Mutations in a minibinder against a fasciclin domain-containing protein

The starting design was a helical minibinder of 92 residues, lying with its second helix across a fasciclin domain-containing protein from Fulvivirgaceae. All structures and outcomes described here were computed, and none was tested by experiment.

Target sequence: MNKYIFGTLLLIAFISASCDYEYLTDGGVHDPKVDMTTYDYLNTHSWKVFDTLILLIDHNNMKDELNRAGTLLAVTDYSFKKYMLANWTLDSLKKHVTADTLRNYLFEQPILWADLSVEAKDYQSISGKELQFQLKEQTDGYYSEWTASPVYRLAINRVRESSTSAINYCQTSNVQTNTGVIHAMENMHVFNFGYH

Starting design: SDLEKAKKLIDEYMEKVLEKIEKVFNSYDGDEDTMYEYQNKIQLLINVFLNEAHKLLFKDGKYTPEKKKKFDKLAKGFGKRLDELVEELFNQ

Predicted complex (target, then binder):
């Protein structure tokens, strides 16, 4: 039997549960709001795709800091798995990932989808690293031929990366918790952009 | 209410979609990197569908037969692309 657990149920359940009057207005308010803290959103029963992130937050005693952050770029378990060297254990990961490395993914201000555009915009993380946020139109007919409007994805890249690169996309964007905004990085994003 | 009808339509349809996706990944025994690549592609497709469906169904606060008809057309387009992604996954 295949032992993989697919996280799709988590996203669907939250959107459906939170779709009361927030979705009445005609103004593009497809703005998933969830009635929980950022920590609780990551640590919900829905399929544990953020278990490694929670483990590292707990290890660094960062629960309250996480819930005070205006924005989190959430990283999946597979993203950490790709970051880990072949001989690493979870203990190795805990030793290598510091609180400041985790702060690369935290921002004081809420960064909403409505604040973003096709023009790249730089934001400084709590650790002081600058990341470039940019909406990129997906012109592949695979995603766009059956929709009424253009499809955009949020791309997150390092500002100082000059020529490079694989584009680091979010899988799910603009989840609004009671305490902040979450943009979930896709599985193929390597934690810390691959820097050990 | 009209909001409850719209929510029920989306929820009932997505329940079927999620059941299908669960069966797909429970039966997939190929390369792990490929599996997670296609999880991303399927998740994006779902997100695009949900954004379109919510814009359609919750506009103006009224649930109408016309909105239901447009939703069914949207769901058909989404379903075709989902089937294509699933086929690609198993033809790796």
């Amino acid at each position: 039997m295949n032992k993989y657990i697919f996280g799709t149920l988590l996203l669907i359940a939250f959107i459906s549960a939170s779709c009361d009057y927030e979705y009445l207005t005609d103004g593009g308010v497809h703005d998933p709001k969830v009635d929980m803290t950022t920590y609780d959103y990551l640590n919900t029963h829905s399929w544990k795709v953020f278990d490694t992130l929670i483990l590292l937050i707990d290890h660094n005693n960062m629960k309250d800091e996480l819930n005070r952050a205006g924005t989190l770029l959430a990283v999946t378990d597979y993203s950490f798995k790709k970051y880990m060297l072949a001989n690493w254990t979870l203990d190795s990961l805990k030793k290598h990932v510091t609180a400041d490395t985790l702060r690369n993914y935290l921002f004081e201000q809420p960064i909403l989808w409505a604040d973003l555009s096709v023009e790249a915009k730089d934001y400084q993380s709590i650790s002081g690293k600058e990341l470039q946020f940019q909406l990129k139109e997906q012109t592949d007919g695979y995603y766009s031929e059956w929709t009424a409007s253009p499809v955009y994805r949020l791309a997150i890249n390092r500002v100082r990366e000059s020529s490079t690169s694989a584009i680091n996309y979010c899988q799910t964007s603009n989840v609004q918790t009671n305490t902040g905004v979450i943009h979930a990085m896709e599985n193929m994003h390597v934690f810390n952009f691959g820097y050990h | 209410s009209d909001l409850e009808k719209a929510k029920k339509l989306i929820d009932e349809y997505m329940e079927k979609v999620l059941e299908k996706i669960e069966k797909v990944f429970n039966s997939y025994d190929g390369d792990e990197d490929t599996m997670y690549e296609y999880q991303n592609k399927i998740q994006l497709l779902i997100n695009v569908f949900l954004n379109e469906a919510h814009k359609l169904l919750f506009k103006d606060g009224k649930y109408t037969p016309e909105k239901k008809k447009k939703f069914d057309k949207l769901a058909k387009g989404f379903g075709k692309r989902l089937d294509e992604l699933v086929e690609e996954l198993f033809n790796q």

Early in helix 2, the binder's Glu32 and Asp33 met the target's Lys81 and Tyr78, while Tyr36, Gln39 and Asn40 gathered around the target's Asn187. Farther along, binder residues Leu44, Leu45, Val48 and Phe49 covered a patch containing the target's Tyr143, Trp146 and Val151, and Glu52 and Lys55 reached the loop just after Trp146. Helix 3 leaned on the target's Tyr142 and Trp146, while helix 1 made little contact.

1. With Y36F and E52L, both in helix 2, predicted affinity was lower than for the starting design. Phe36 kept the tyrosine's packing against the target's Tyr78 and Asn187. Leu52 lay against the target's Trp146 and Thr147, but could not make the glutamate's hydrogen bonds to Ser149 and the Ala148 backbone. The binder's Gln39 and Asn40 also lost their bonds to Asn187, although Asn40 gained one to Glu186. Lost polar contacts probably mattered, but neither mutation could be blamed alone.

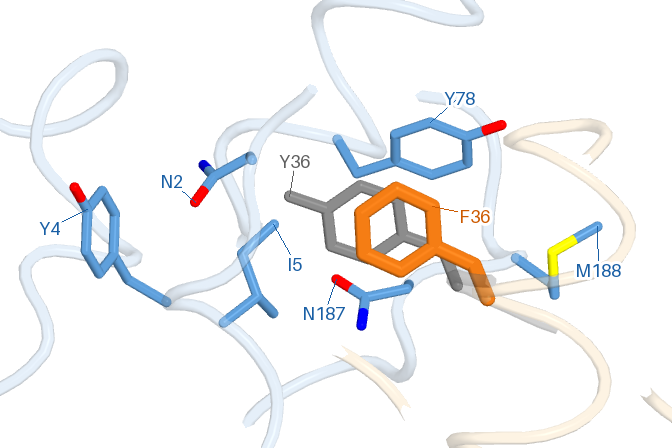
Y36F near the target's Tyr78 and Asn187, with the old side chain in gray, the new one in orange and target residues in blue. Dashes in these pictures mark polar contacts in a single prediction; the text counts only contacts that most of the models share.

2. L3E, at the beginning of helix 1, made predicted binding far weaker. The binder's Leu3 had no steady contact with the target, so lost contacts did not explain why the variant could not be placed reliably. An added negative charge may have been unwelcome near the target's acidic Asp20 and Glu22.

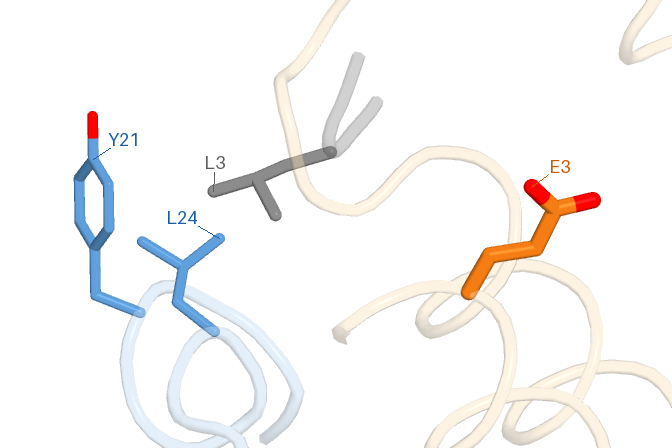
L3E near the target's Tyr21 and Leu24, with the variant laid onto the earlier pose.

3. When E52Y in helix 2 was combined with D60I in the following loop, the modelled interface deteriorated sharply. The binder's Glu52 had rested on the target's Thr147 and bonded to Ala148 and Ser149, whereas Asp60 had no regular partner. No dependable binding arrangement emerged. A bulky ring may have suited that small polar loop poorly, though D60I could also have been responsible.

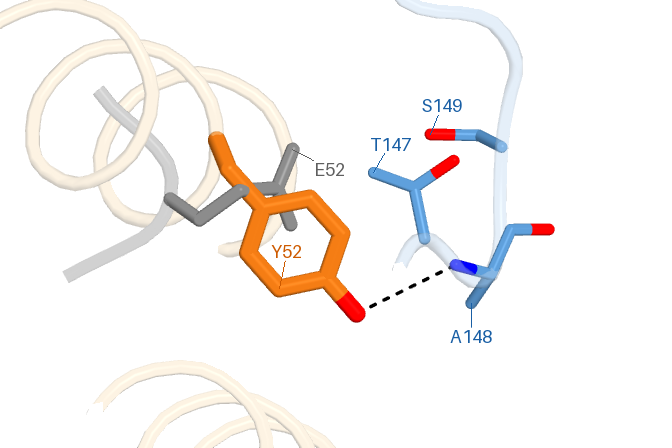
E52Y beside the target's Thr147, Ala148 and Ser149.

4. Predicted affinity decreased greatly with K55A, late in helix 2. The binder's Lys55 had donated a hydrogen bond to the target's Ser149, which alanine's methyl group cannot do, and the variant's position on the target became uncertain. The bond or the positive charge may have helped to locate this end of the helix.

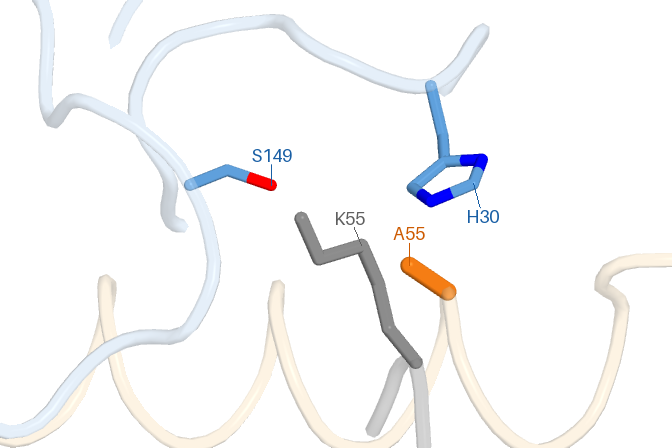
K55A near the target's His30 and Ser149.

5. The helix 2 mutations L44A and F58A together made the modelled interaction much weaker. The binder's Leu44 had packed against the target's Tyr143 and Arg153, while Phe58 had no consistent contact. The variant found no convincing pose. Shortening Leu44 plausibly left a gap in the interface, but the loss of the phenylalanine may have contributed.

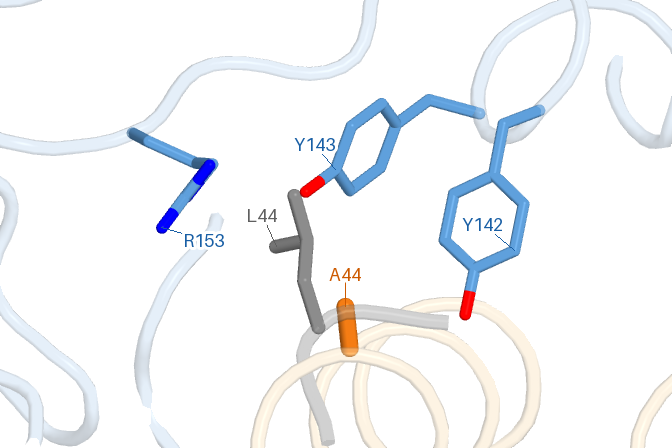
L44A near the target's Tyr142, Tyr143 and Arg153.

6. N40D, in helix 2, gave stronger predicted binding. Like the asparagine, the binder's Asp40 packed against the target's Glu186 and Asn187 and bonded to the side chain and backbone of Asn187. It added hydrogen bonds to Gln171 and the Met188 backbone. A carboxylate is a strong acceptor, and these bonds apparently outweighed the like charge of nearby Glu186. Elsewhere, the binder's Glu37, Lys41 and Glu88 gained contacts, while Glu52 lost its bond to the target's Ala148. This variant became the best design so far.

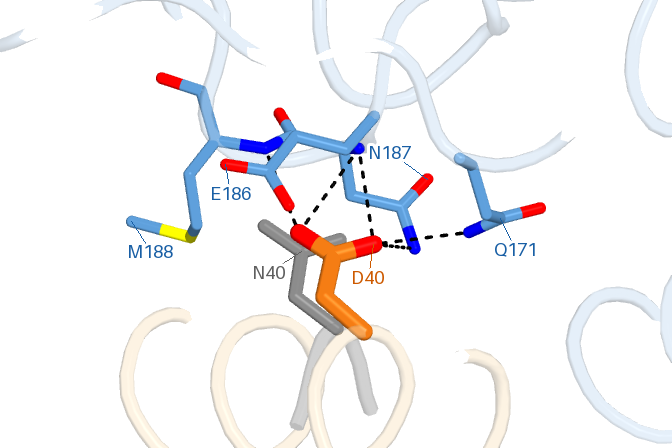
N40D among the target's Gln171, Glu186, Asn187 and Met188.

7. Adding L18V in helix 1 and E32D in helix 2 to the N40D design lowered predicted affinity. Both shortened a side chain. Val18 lost the leucine's contact with the target's Ile12, and Asp32 kept the salt bridge to the target's Lys81 and the packing on Tyr78 but no longer reached Tyr4. The binder moved, so that its Tyr13 and Lys16 met the target's Trp146 while Val48 and Leu74 left it. That was possibly a poorer way to cover the ring.

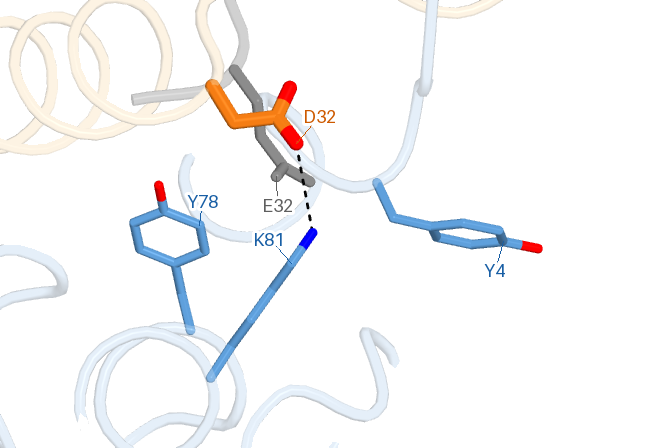
E32D near the target's Tyr4, Tyr78 and Lys81.

8. The modelled interface also deteriorated with K41A and L50F, both in helix 2. The backbone of the binder's Lys41 had bonded to the target's Tyr143, which Ala41 only grazed. Leu50 had touched the target's Ile15, whereas Phe50 lay against Phe14, Ala17 and Ser18. The binder adopted a different pose, perhaps to accommodate the larger ring, although the two mutations could not be separated.

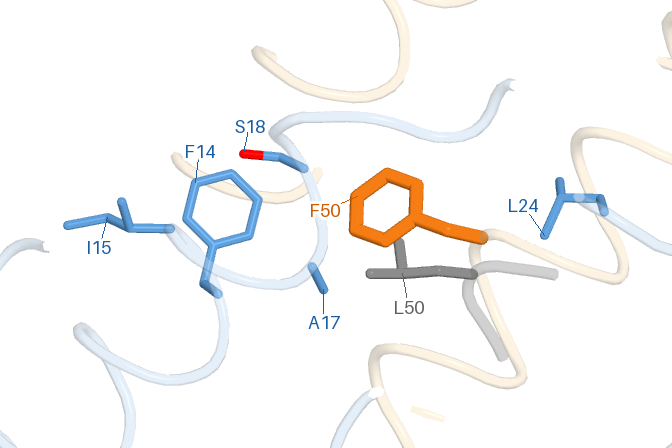
L50F near the target's Phe14, Ile15, Ala17 and Ser18.

9. Q39N and V48N, again in helix 2, left predicted affinity about the same. The binder's residue 39 exchanged a hydrogen bond to the target's Thr8 for one to the Gly7 backbone. Asn48 kept the valine's contacts with the target's Trp146 and Val151 but lost Thr147. As the pose shifted, the binder's Glu52 bonded again to Ala148 and Ser149 and Phe58 met Tyr21, while Lys41 and Glu88 lost contacts. Gains and losses seemed to balance, and neither mutation was kept.

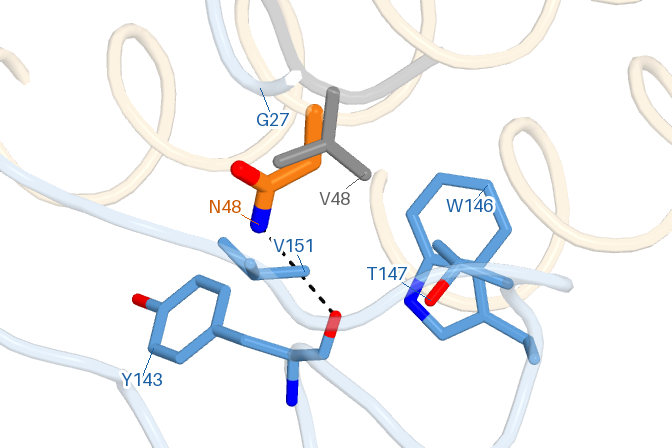
V48N near the target's Tyr143, Trp146, Thr147 and Val151.

10. With L44F in helix 2 and R81F in helix 3, the modelled interaction got stronger. The binder's Phe44 retained the leucine's contacts with the target's Tyr143 and Arg153 and extended to Gln138 and Val151. Phe81 gave up the arginine's salt bridge to the target's Glu145, but added Tyr143 to its packing on Tyr142 and Trp146. The binder shifted, bringing its Val48 onto Tyr143 and losing contacts from Leu18, Lys41 and Leu85. Broad rings likely covered this aromatic patch more fully, although the credit belonged to the pair. Both joined N40D in the best design so far.

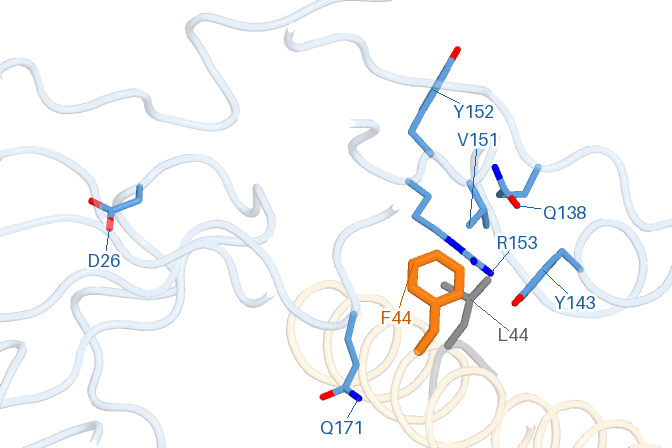
L44F among the target's Gln138, Tyr143, Val151 and Arg153.

11. E84F, in helix 3 of this triple mutant, decreased predicted affinity. The binder's Glu84 had both packed against and hydrogen bonded to the target's Tyr142. Phe84 instead met the target's Leu9, Ile12 and Ala13 in a different pose. A hydrophobic ring here may have favored that greasy segment at the expense of the existing fit.

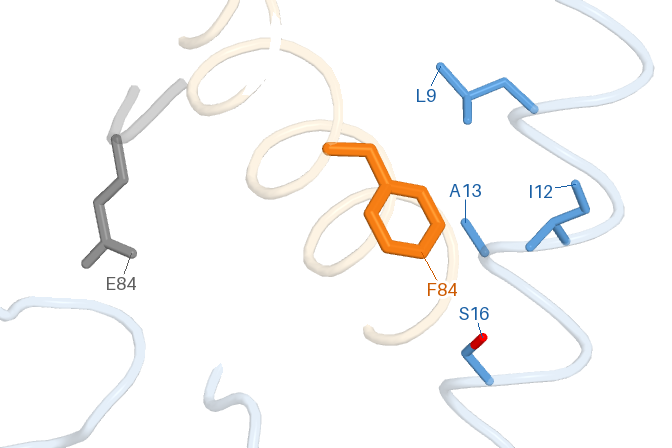
E84F near the target's Leu9, Ile12 and Ala13, with the old binder laid onto the new pose.

12. Predicted binding was weaker with F58I, at the end of helix 2. In the best design so far, the binder's Phe58 rested on the target's Leu24. Ile58 found no lasting partner, and the binder sat differently. Isoleucine is also hydrophobic, so the ring's reach or shape was probably what counted.

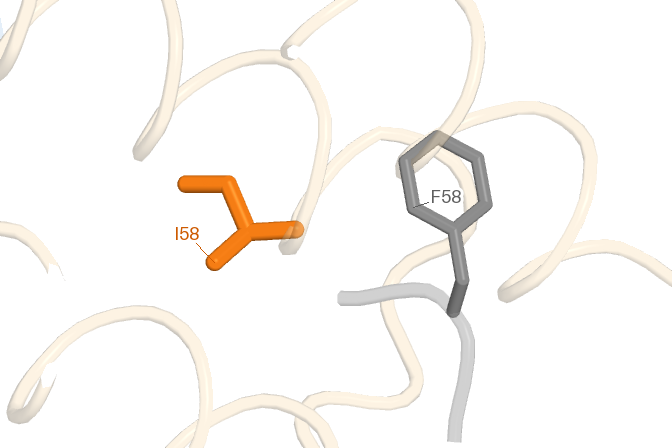
F58I, with the old binder laid onto the new pose and no target residue close enough to be drawn.

13. L3R, in helix 1, left the modelled interaction essentially unchanged. The binder's Leu3 had by now come to lie against the target's Tyr21, and Arg3 only brushed Asp20 and Tyr21. That packing therefore seemed dispensable. Tolerance of arginine was consistent with charge having been the problem in L3E, though the two were tried in different designs. Leucine was retained.

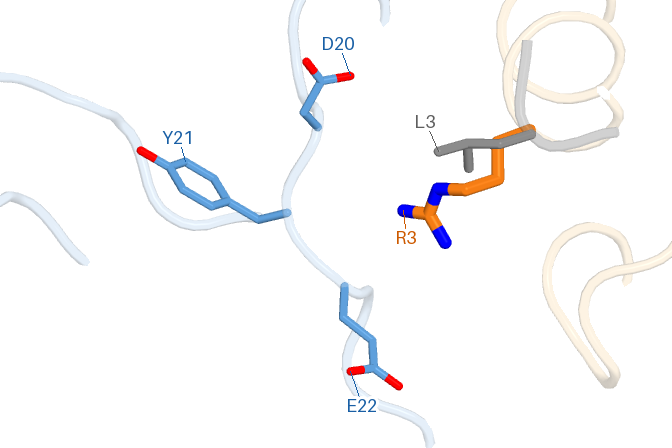
L3R near the target's Asp20, Tyr21 and Glu22.

14. For L50Y in helix 2 together with E84Y in helix 3, predicted affinity was far lower. The binder's Leu50 had been in faint contact with the target's Phe14 and Ser16, while Tyr50 packed against Val29. Tyr84 lost the glutamate's hold on the target's Tyr142 and met Leu9, much as Phe84 had. The pose moved, and the binder's Val48 came off Tyr143. This again suggested that rings at these positions disturbed the fit, though their shares were unknown.

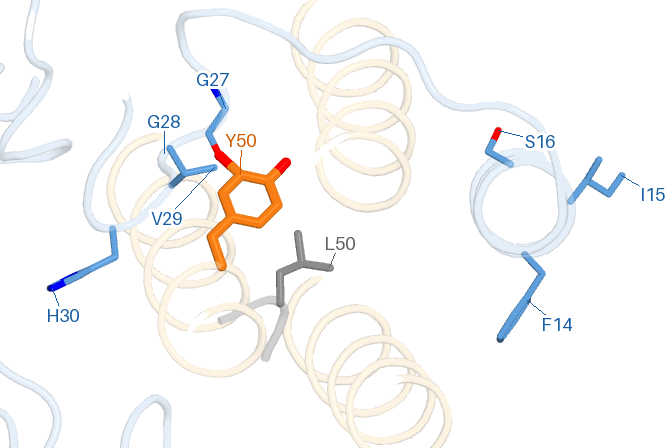
L50Y near the target's Phe14, Ser16 and Val29.

15. I21S, in helix 1, made no appreciable difference to predicted binding. Neither isoleucine nor serine touched the target steadily, which probably explained the tolerance. The binder's His54 gained a contact with the target's His30, but the mutation was not carried forward.

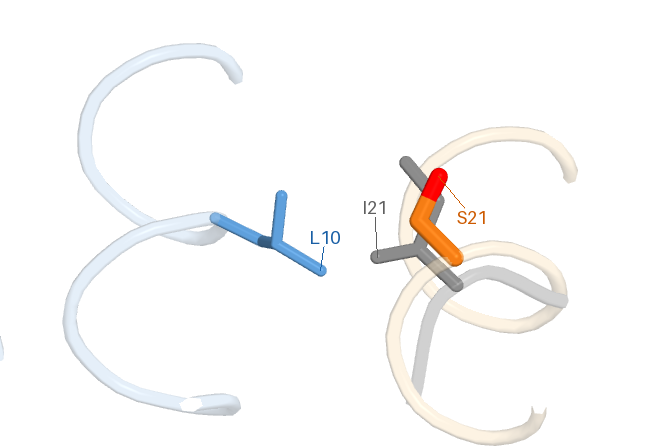
I21S near the target's Leu10.

The best design overall carried N40D, L44F and R81F. Its predicted binding was far stronger than that of the starting design, and its interface was modelled with confidence.

Final design: SDLEKAKKLIDEYMEKVLEKIEKVFNSYDGDEDTMYEYQDKIQFLINVFLNEAHKLLFKDGKYTPEKKKKFDKLAKGFGKFLDELVEELFNQ

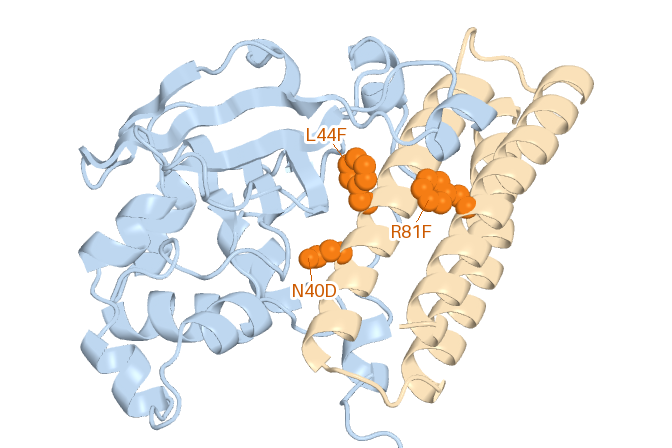
The final complex, with the target in pale blue, the binder in pale orange and the side chains that differ from the start as orange spheres.

The predictions favored a binder that served both an aromatic patch and a polar site. On the target's Tyr142, Tyr143 and Trp146, they favored phenylalanines at binder positions 44 and 81, tested as a pair and surrounded by Leu45, Val48, Phe49, Leu74 and Phe78. At the target's Gln171, Asn187 and Met188, they favored a short, charged hydrogen bond acceptor, Asp40. Around these, the preferred design kept Glu32 for the target's Lys81, Glu52 for the Ala148 loop, Phe58 for Leu24 and Glu84 for Tyr142.

The predictions argued against glutamate at binder position 3, alanine in place of Lys55, isoleucine in place of Phe58 and an aromatic residue at 84. Less certainly, because the mutations came in pairs, they argued against shortening residues 18, 32, 41 or 44, placing a ring at 50, or replacing Glu52 with leucine or tyrosine.